# Fitting a minibinder to FdhD, one side chain at a time

A tyrosine on one of the target's helices offered a broad aromatic ring for a binder to lean on. The target was the formate dehydrogenase family accessory protein FdhD, and its partner was a 73-residue minibinder. Every structure and outcome here was computed rather than measured.

Target sequence: MSDSQKKKDDGSITVEISTISEAGRQHRVDSVVRETEARLKVDGRLCIQLFCLPYHFEELAIGYLTTGGLDPAYITNIEVKEVDSAVYEILVTLEKEIYRNQSTVNSQLRIKKEDVFAYVNELEEGGIWFKATGGTHVVAAFSRGSDTTLIEDVSRHCAIDKLVGACISKGIATAESVLVTSCRQTYTTVKKEICAGFPITISVSAPTALAVEEADEFGMTLVGFARDKRFNVYTNDWRIV

Starting binder: SSGMTEAERDASDALEDRFLYRLYKIARKARGYTYAEKERMLAPLEAEARASDLPPQNLFFVLFQIHVVKQQS

Predicted complex (target, then binder):
């Protein structure tokens, strides 16, 4: 393997490939996403093994626990260490391990229909590794008075969790923010977004039936199929004016 | 993921969603129960998830959510 095939500090690597089509065979190089193993440990106990891009590990830990109902104020320390090639441990110390029950989103945030289009456009323009590889999920949080927070990952779970963790680390009020995602909204993604406190979420894709049910039950505005200069509002449409 | 088709990924997500939906229906009935009571109530669901075709990352997430429910007051 040549030195030209090893790259560092990037969400992707370059590989030599053959493209085969009706016109024949063509040798070229292409970019593919990196994938690393992350082991999240809480007070020495392995909680989960994830596969993700090798960035934002502290945010991942904060978000993963928070979208499970933990108050992030109970996190007293996070240490990240590479324990093997492409294998990381994220060591979290908690003051208390207490998880809240799910509660209704009560935010009075409202946005204009033009904002939905603008946010989707910004999401699509911001996906650097997606543009290079097609291999990531892109999520972003839009908040008045703050720069856009945008995360890419190979895992939709990790992308959402890293975004939530980033918002918390920056002091961004998720209850006054809009989450936009390139992923289909499912029961699990909507549950995480509600737990994080987002009153409005937008996806380019249509949601599943269980996603709609969960959003309706807990008072979240669920926007989907946001493309081609239109979108559908599936629940709590009063937040879109 | 690991070479799965779009249909296979959708099936895995749907299976995960079904486990979580069942979990949180149990969780609503189990409010005020002790950790030990919830552990007994959730043991069949946990065993079913471990025996399922969930990919490892989906399984770990389901197991974490079971842990969360047992820790809720």
């Amino acid at each position: 393997m040549s030195d030209s095939q090893k790259k560092k500090d990037d969400g992707s690597i370059t590989v030599e490939i053959s493209t085969i089509s009706e016109a024949g065979r063509q040798h070229r190089v292409d970019s593919v996403v990196r994938e690393t193993e992350a082991r999240l440990k809480v007070d020495g106990r392995l909680c989960i093994q994830l596969f993700c891009l090798p960035y934002h590990f502290e945010e991942l830990a904060i978000g993963y626990l928070t979208t499970g109902g933990l108050d992030p104020a109970y996190i007293t320390n996070i240490e990240v260490k590479e324990v093997d090639s492409a294998v990381y441990e994220i060591l979290v110390t908690l003051e208390k391990e207490i998880y809240r029950n799910q509660s209704t989103v009560n935010s009075q945030l409202r946005i204009k229909k033009e904002d939905v289009f603008a946010y989707v456009n910004e999401l699509e323009e911001g996906g650097i590794w997606f543009k290079a590889t097609g291999g990531t999920h892109v999520v972003a949080a839009f908040s008045r008075g703050s720069d856009t927070t945008l995360i890419e990952d190979v895992s939709r779970h990790c992308a959402i969790d890293k975004l939530v963790g980033a918002c918390i680390s920056k002091g961004i009020a998720t209850a006054e923010s809009v989450l936009v995602t390139s992923c289909r909204q499912t029961y699990t993604t909507v549950k995480k977004e509600i737990c994080a406190g987002f009153p409005i979420t937008i996806s380019v894709s249509a949601p599943t039936a269980l996603a709609v049910e969960e959003a309706d039950e807990f008072g979240m505005t669920l926007v989907g199929f946001a493309r081609d200069k239109r979108f559908n509002v599936y629940t709590n449409d009063w937040r879109i004016v | 993921s690991s070479g799965m088709t779009e249909a296979e990924r959708d099936a895995s997500d749907a299976l995960e969603d079904r486990f979580l939906y069942r979990l949180y229906k149990i969780a609503r009935k189990a409010r005020g129960y002790t950790y030990a009571e919830k552990e007994r109530m959730l043991a069949p669901l946990e065993a079913e998830a471990r025996a399922s075709d969930l990919p490892p990352q989906n399984l770990f997430f389901v197991l974490f959510q079971i842990h969360v429910v047992k820790q809720q007051s």

That tyrosine was Tyr187. The binder's first helix lay against it and its neighbour Thr188, while the third helix ran past the target's Ile48 and Tyr64 toward a loop carrying Tyr99. Each mutant of the binder was built on the best design so far, the incumbent, and compared with it.

## 1. Gln71Leu

When Gln71Leu was put into the binder, predicted affinity for the target rose sharply. The glutamine, at the end of helix 3, had rested against the target's Tyr99. Leucine kept that contact, reached the target's Glu97 and formed a backbone-to-backbone hydrogen bond with Tyr99. A nonpolar side chain is cheaper to bury than an amide, which may explain the gain. This mutant became the incumbent.

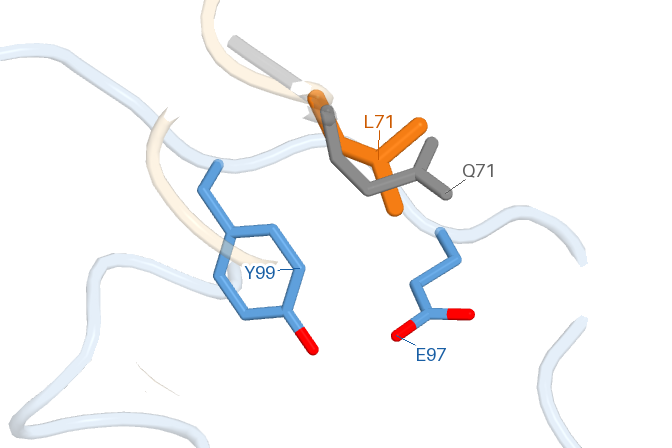
Gln71Leu beside Glu97 and Tyr99, with the old side chain in gray, the new one in orange and the target's residues in blue. These views use one predicted model apiece and draw its polar contacts as dashes; the discussion ignores those that don't recur across predictions.

## 2. Tyr21Phe

With Tyr21Phe in place, the binder was predicted to underperform the incumbent. On helix 1, either ring lay against the target's Tyr187 and Leu210, but only tyrosine reached Glu213 and hydrogen-bonded to it. The hydroxyl appeared to earn its place, and tyrosine stayed.

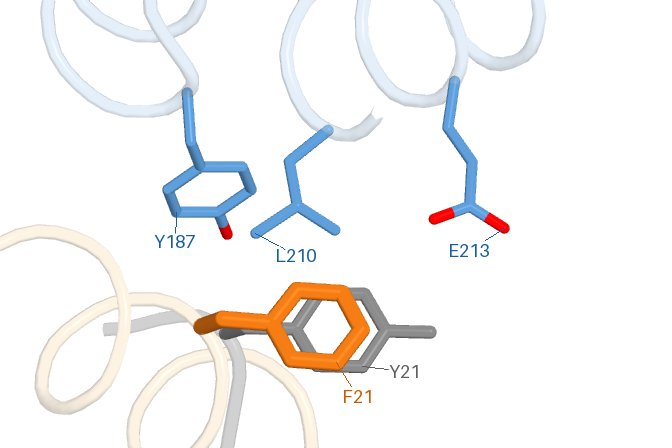
Tyr21Phe with the target's Tyr187, Leu210 and Glu213.

## 3. Arg9Gln

When Arg9Gln was introduced into the incumbent, modelled binding held steady. This helix 1 arginine had no lasting contact with the target, and glutamine only grazed the target's Arg156. There seemed little to win or lose here, and the mutation was not kept.

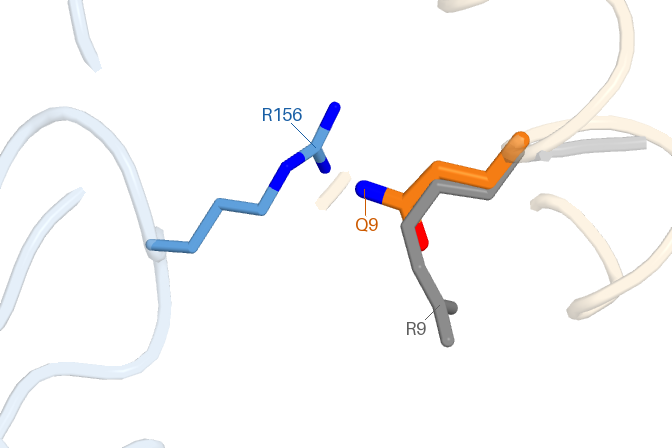
Arg9Gln near the target's Arg156.

## 4. Phe61Met

The Phe61Met mutant was expected to bind less tightly than the incumbent. From helix 3, phenylalanine had touched the target's Ile48, Tyr64, Thr188 and Lys192. Methionine held on to only Ile48 and Tyr64, and the binder's Asp10 and Asp17 lost contacts too. A flexible chain probably filled this space less well than a flat ring, and it was set aside.

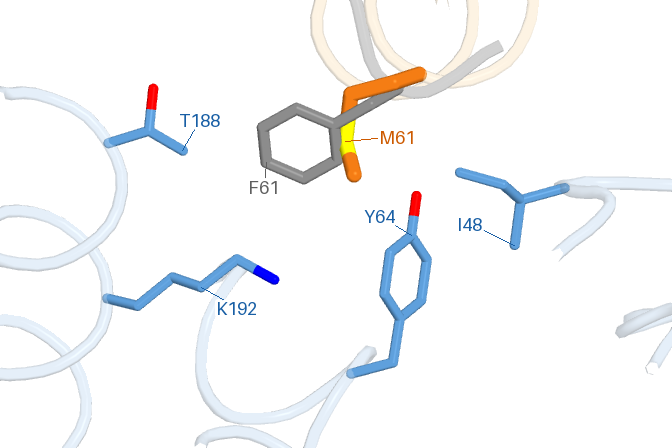
Phe61Met among the target's Ile48, Tyr64, Thr188 and Lys192.

## 5. Asp13Ser and Glu16Asp

Should the binder carry Asp13Ser and Glu16Asp, the prediction went, its affinity would fall steeply. Both sat on helix 1. Serine reduced a salt bridge with the target's Arg156 to a hydrogen bond, while aspartate, a carbon shorter than glutamate, lost the hydrogen bond to the target's Thr188. The missing charge, the shorter reach or both could have been responsible. Neither mutation was kept.

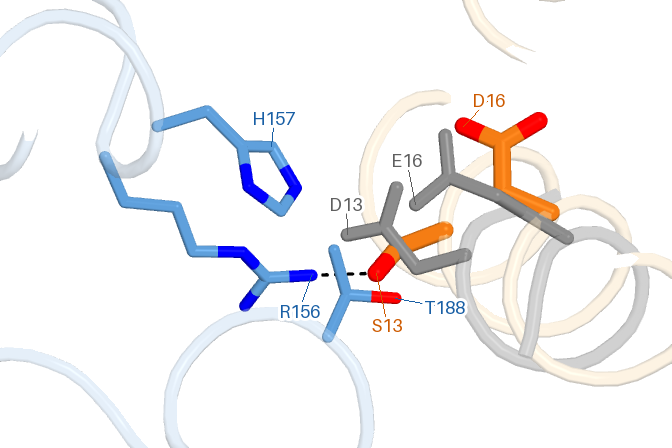
Asp13Ser and Glu16Asp with the target's Arg156, His157 and Thr188.

## 6. Ser1Thr and Gln72Leu

The mutant with Ser1Thr and Gln72Leu kept its predicted affinity. At one end of the binder, threonine gave up serine's hydrogen bond to the target's Glu35 and merely brushed Phe51. At the other, leucine lay along the target's Tyr99 and Asn101, as glutamine had, and added Arg100. These changes may have been minor or may have cancelled out, and the incumbent stood.

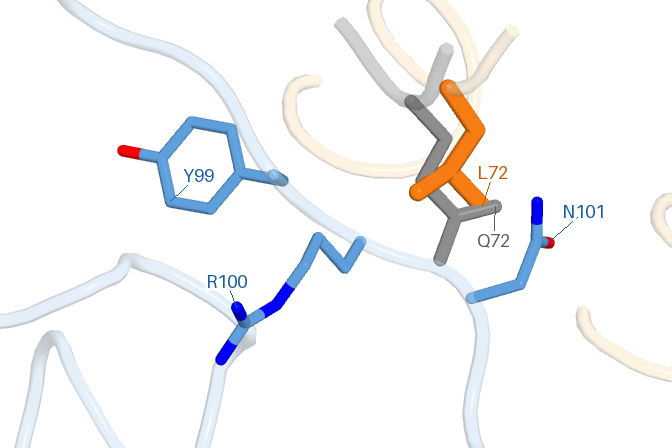
Gln72Leu alongside the target's Tyr99, Arg100 and Asn101.

## 7. Phe61His

Putting Phe61His into the binder raised its computed affinity. Histidine gave up phenylalanine's contacts with the target's Thr188 and Lys192, but still nestled against Ile48 and Tyr64, and it hydrogen-bonded to Tyr64. Methionine had touched the same residues without that bond and fared worse, so a ring with a polar edge seemed to be the advantage. The binder's Gln72 also regained a hydrogen bond to the backbone of the target's Arg100. His61 joined Leu71 in the incumbent.

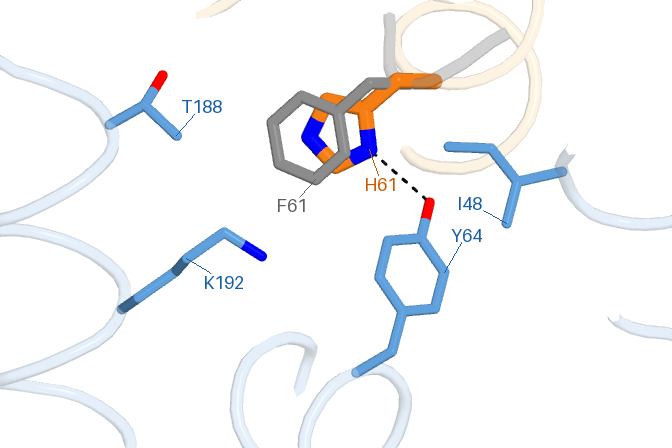
Phe61His among the target's Ile48, Tyr64, Thr188 and Lys192.

## 8. Asp10Ser and His61Asn

With Asp10Ser and His61Asn in place, the binder fell short of the incumbent in the predictions. Serine removed a salt bridge from helix 1 to the target's Arg156. Asparagine preserved the hydrogen bond to the target's Tyr64, but not the ring's snug fit against it and Ile48. Either loss could have mattered, and both mutations were dropped.

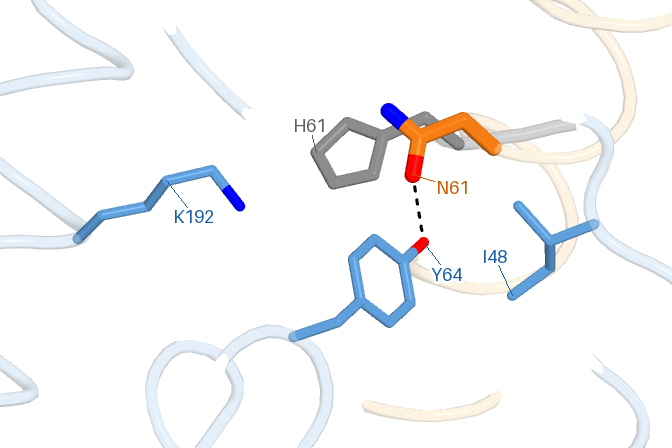
His61Asn with the target's Ile48, Tyr64 and Lys192.

## 9. Tyr24Glu and His61Phe

When Tyr24Glu and His61Phe were introduced, modelled binding declined sharply. On helix 1, Tyr24 had leaned on the target's Lys191, which glutamate hardly reached despite its complementary charge. Phenylalanine recovered its old contacts but forfeited the hydrogen bond to the target's Tyr64. Undoing the earlier gain probably explained part of the drop, and its size hinted that losing the tyrosine hurt too. The incumbent was unchanged.

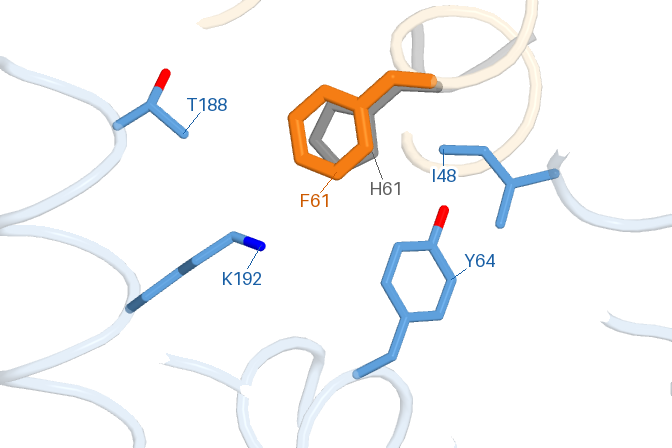
His61Phe among the target's Ile48, Tyr64, Thr188 and Lys192.

## 10. Glu16Lys

The Glu16Lys mutant was expected to bind far less tightly than the incumbent. Glutamate by now only skimmed the target's His157 and Thr188, and lysine found no stable partner, so direct contacts explained little. A positive charge may have been unwelcome near the target's Arg156, whose salbridge partner on the binder, Asp10, let go. Lysine was not kept.

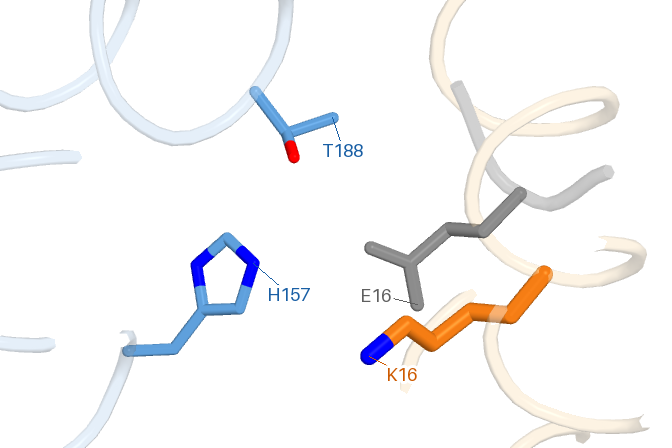
Glu16Lys near the target's His157 and Thr188.

## 11. Glu16Met and Phe60Gly

Were the binder to carry Glu16Met and Phe60Gly, its affinity was predicted to rise. Methionine settled against the target's Thr188, and the neighbouring binder residue Asp17 gained a hydrogen bond to the backbone of the target's Tyr187. On helix 3, glycine surrendered phenylalanine's hold on the target's Leu46 and Ile48, leaving only faint contact with Cys47 and Ile48.

A long, uncharged side chain plausibly suited position 16, but neither mutation was tried alone, so the credit belonged to the pair. Both entered the incumbent.

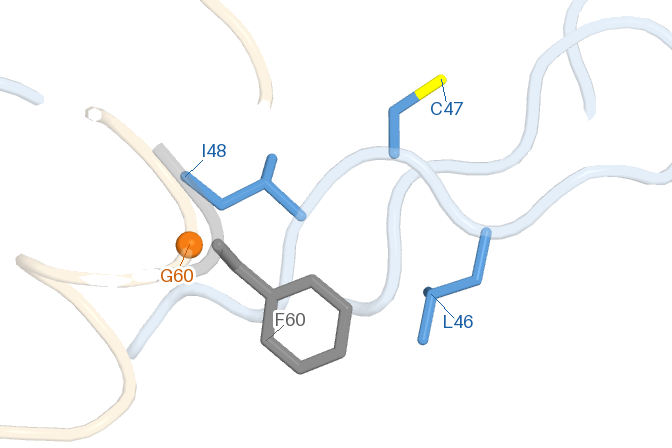
Phe60Gly beside the target's Leu46, Cys47 and Ile48.

## 12. Asp17Val

The Asp17Val mutant lost a great deal of predicted affinity. From helix 1, aspartate had hydrogen-bonded to the target's backbone at Tyr187 and Thr188, and to the Thr188 side chain. Valine still touched Tyr187, but its hydrocarbon side chain could make none of those bonds. The binder's Met16, Leu20 and Tyr21 lost contacts as well, suggesting that the aspartate anchored this whole stretch. Asp17 stayed.

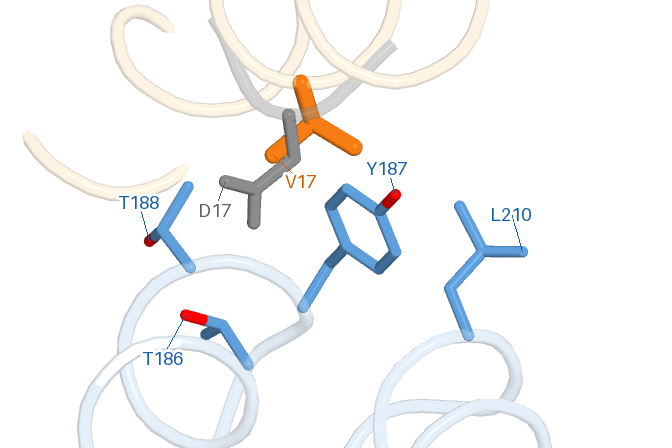
Asp17Val with the target's Thr186, Tyr187, Thr188 and Leu210.

## 13. His61Arg

When His61Arg was introduced into the incumbent, computed binding declined. Arginine touched the target's Ile48 and His157, but abandoned Tyr64 and brought its positive charge close to Lys192. The lost hydrogen bond and the repulsion probably both counted against it, and histidine remained.

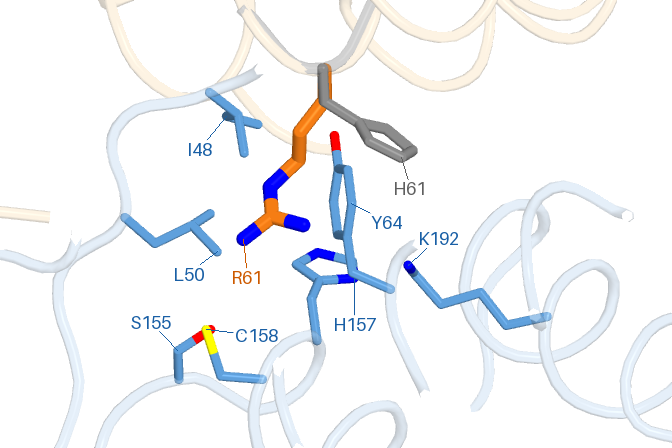
His61Arg amid the target's Ile48, Leu50, Tyr64, Ser155, His157, Cys158 and Lys192.

## 14. Ser73Asn

The Ser73Asn mutant was expected to bind about as well as the incumbent. The binder's terminal residue kept its main-chain hydrogen bond with the target's Tyr99 and lost the one to Asn101. Because this position worked through its backbone, the side chain probably mattered little. Serine was retained.

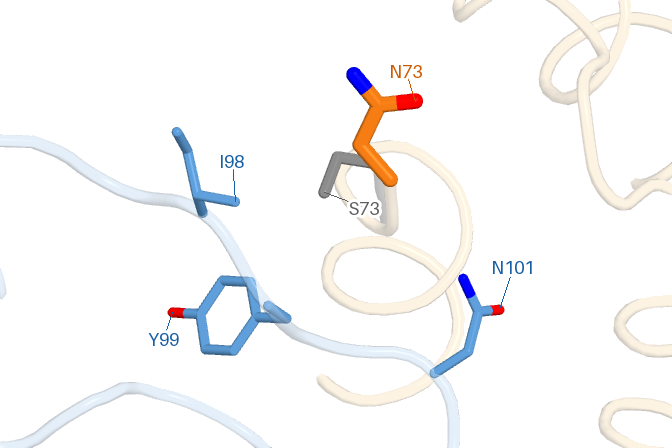
Ser73Asn beside the target's Ile98, Tyr99 and Asn101.

## 15. Asp13Asn and Met16Val

If the binder carried Asp13Asn and Met16Val, its predicted affinity fell. Neutral asparagine could not sustain the salt bridge to the target's Arg156, and the binder's Asp10 lost its own bridge there too. Valine, shorter than methionine, scarcely reached the target's Thr188. Charge and reach had again changed together, so the blame could not be divided. Neither mutation was carried forward.

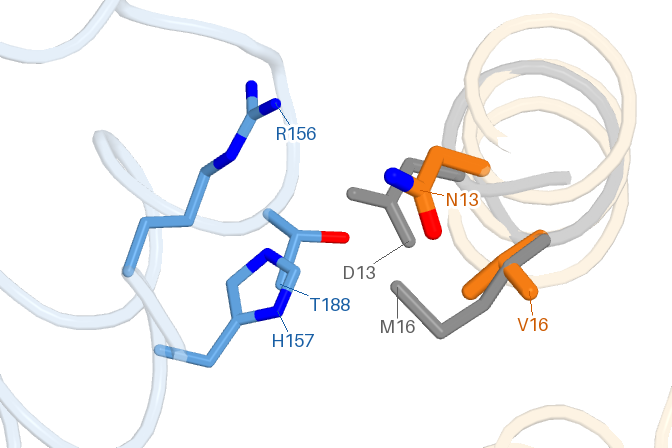
Asp13Asn and Met16Val with the target's Arg156, His157 and Thr188.

## 16. Gly60Ser

The Gly60Ser mutant kept its modelled affinity. Serine met the target's Ile48 more fully than glycine had and hydrogen-bonded to the backbone of Gln49. Meanwhile the binder's Ser73 lost its backbone bond with the target's Tyr99, perhaps offsetting the gain. Glycine stayed.

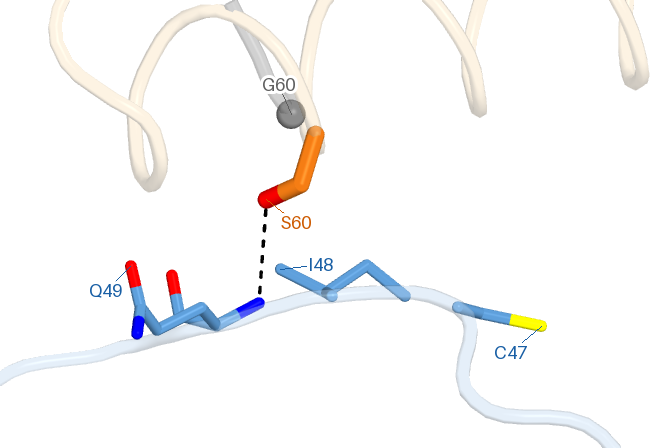
Gly60Ser beside the target's Cys47, Ile48 and Gln49.

## What FdhD wants from a binder

The best design overall was mutant 11, which carried Glu16Met, Phe60Gly, Phe61His and Gln71Leu. It was predicted, with a confidently modelled interface, to bind far better than the start.

Final binder: SSGMTEAERDASDALMDRFLYRLYKIARKARGYTYAEKERMLAPLEAEARASDLPPQNLGHVLFQIHVVKLQS

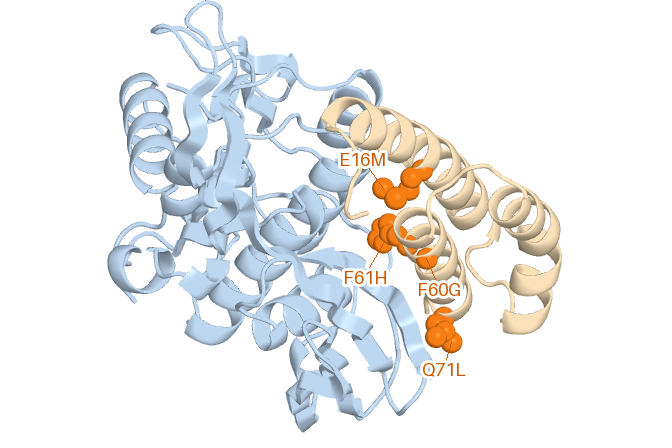
The whole final complex, with the target in pale blue, the binder in pale orange and the side chains that differ from the start as orange spheres.

On the binder's first helix, the predictions favored an aspartate at 17 to hydrogen-bond with the target's Tyr187 and Thr188, and a tyrosine at 21 to reach Glu213. Paired mutations gave less direct support to acids at 10 and 13 facing the target's Arg156, a long uncharged residue such as methionine at 16, and a tyrosine at 24 against the target's Lys191.

On the third helix, they favored histidine at 61, offering both a ring and a hydrogen bond to the target's Tyr64, and leucine at 71 against the target's Glu97 and Tyr99. A small residue sufficed at binder position 60, while positions 1, 9, 72 and 73 tolerated the changes tried.

The changes to avoid, by these predictions, were lysine at 16, arginine or methionine at 61, and nonpolar replacements that stripped the hydrogen bonds from 17 or 21.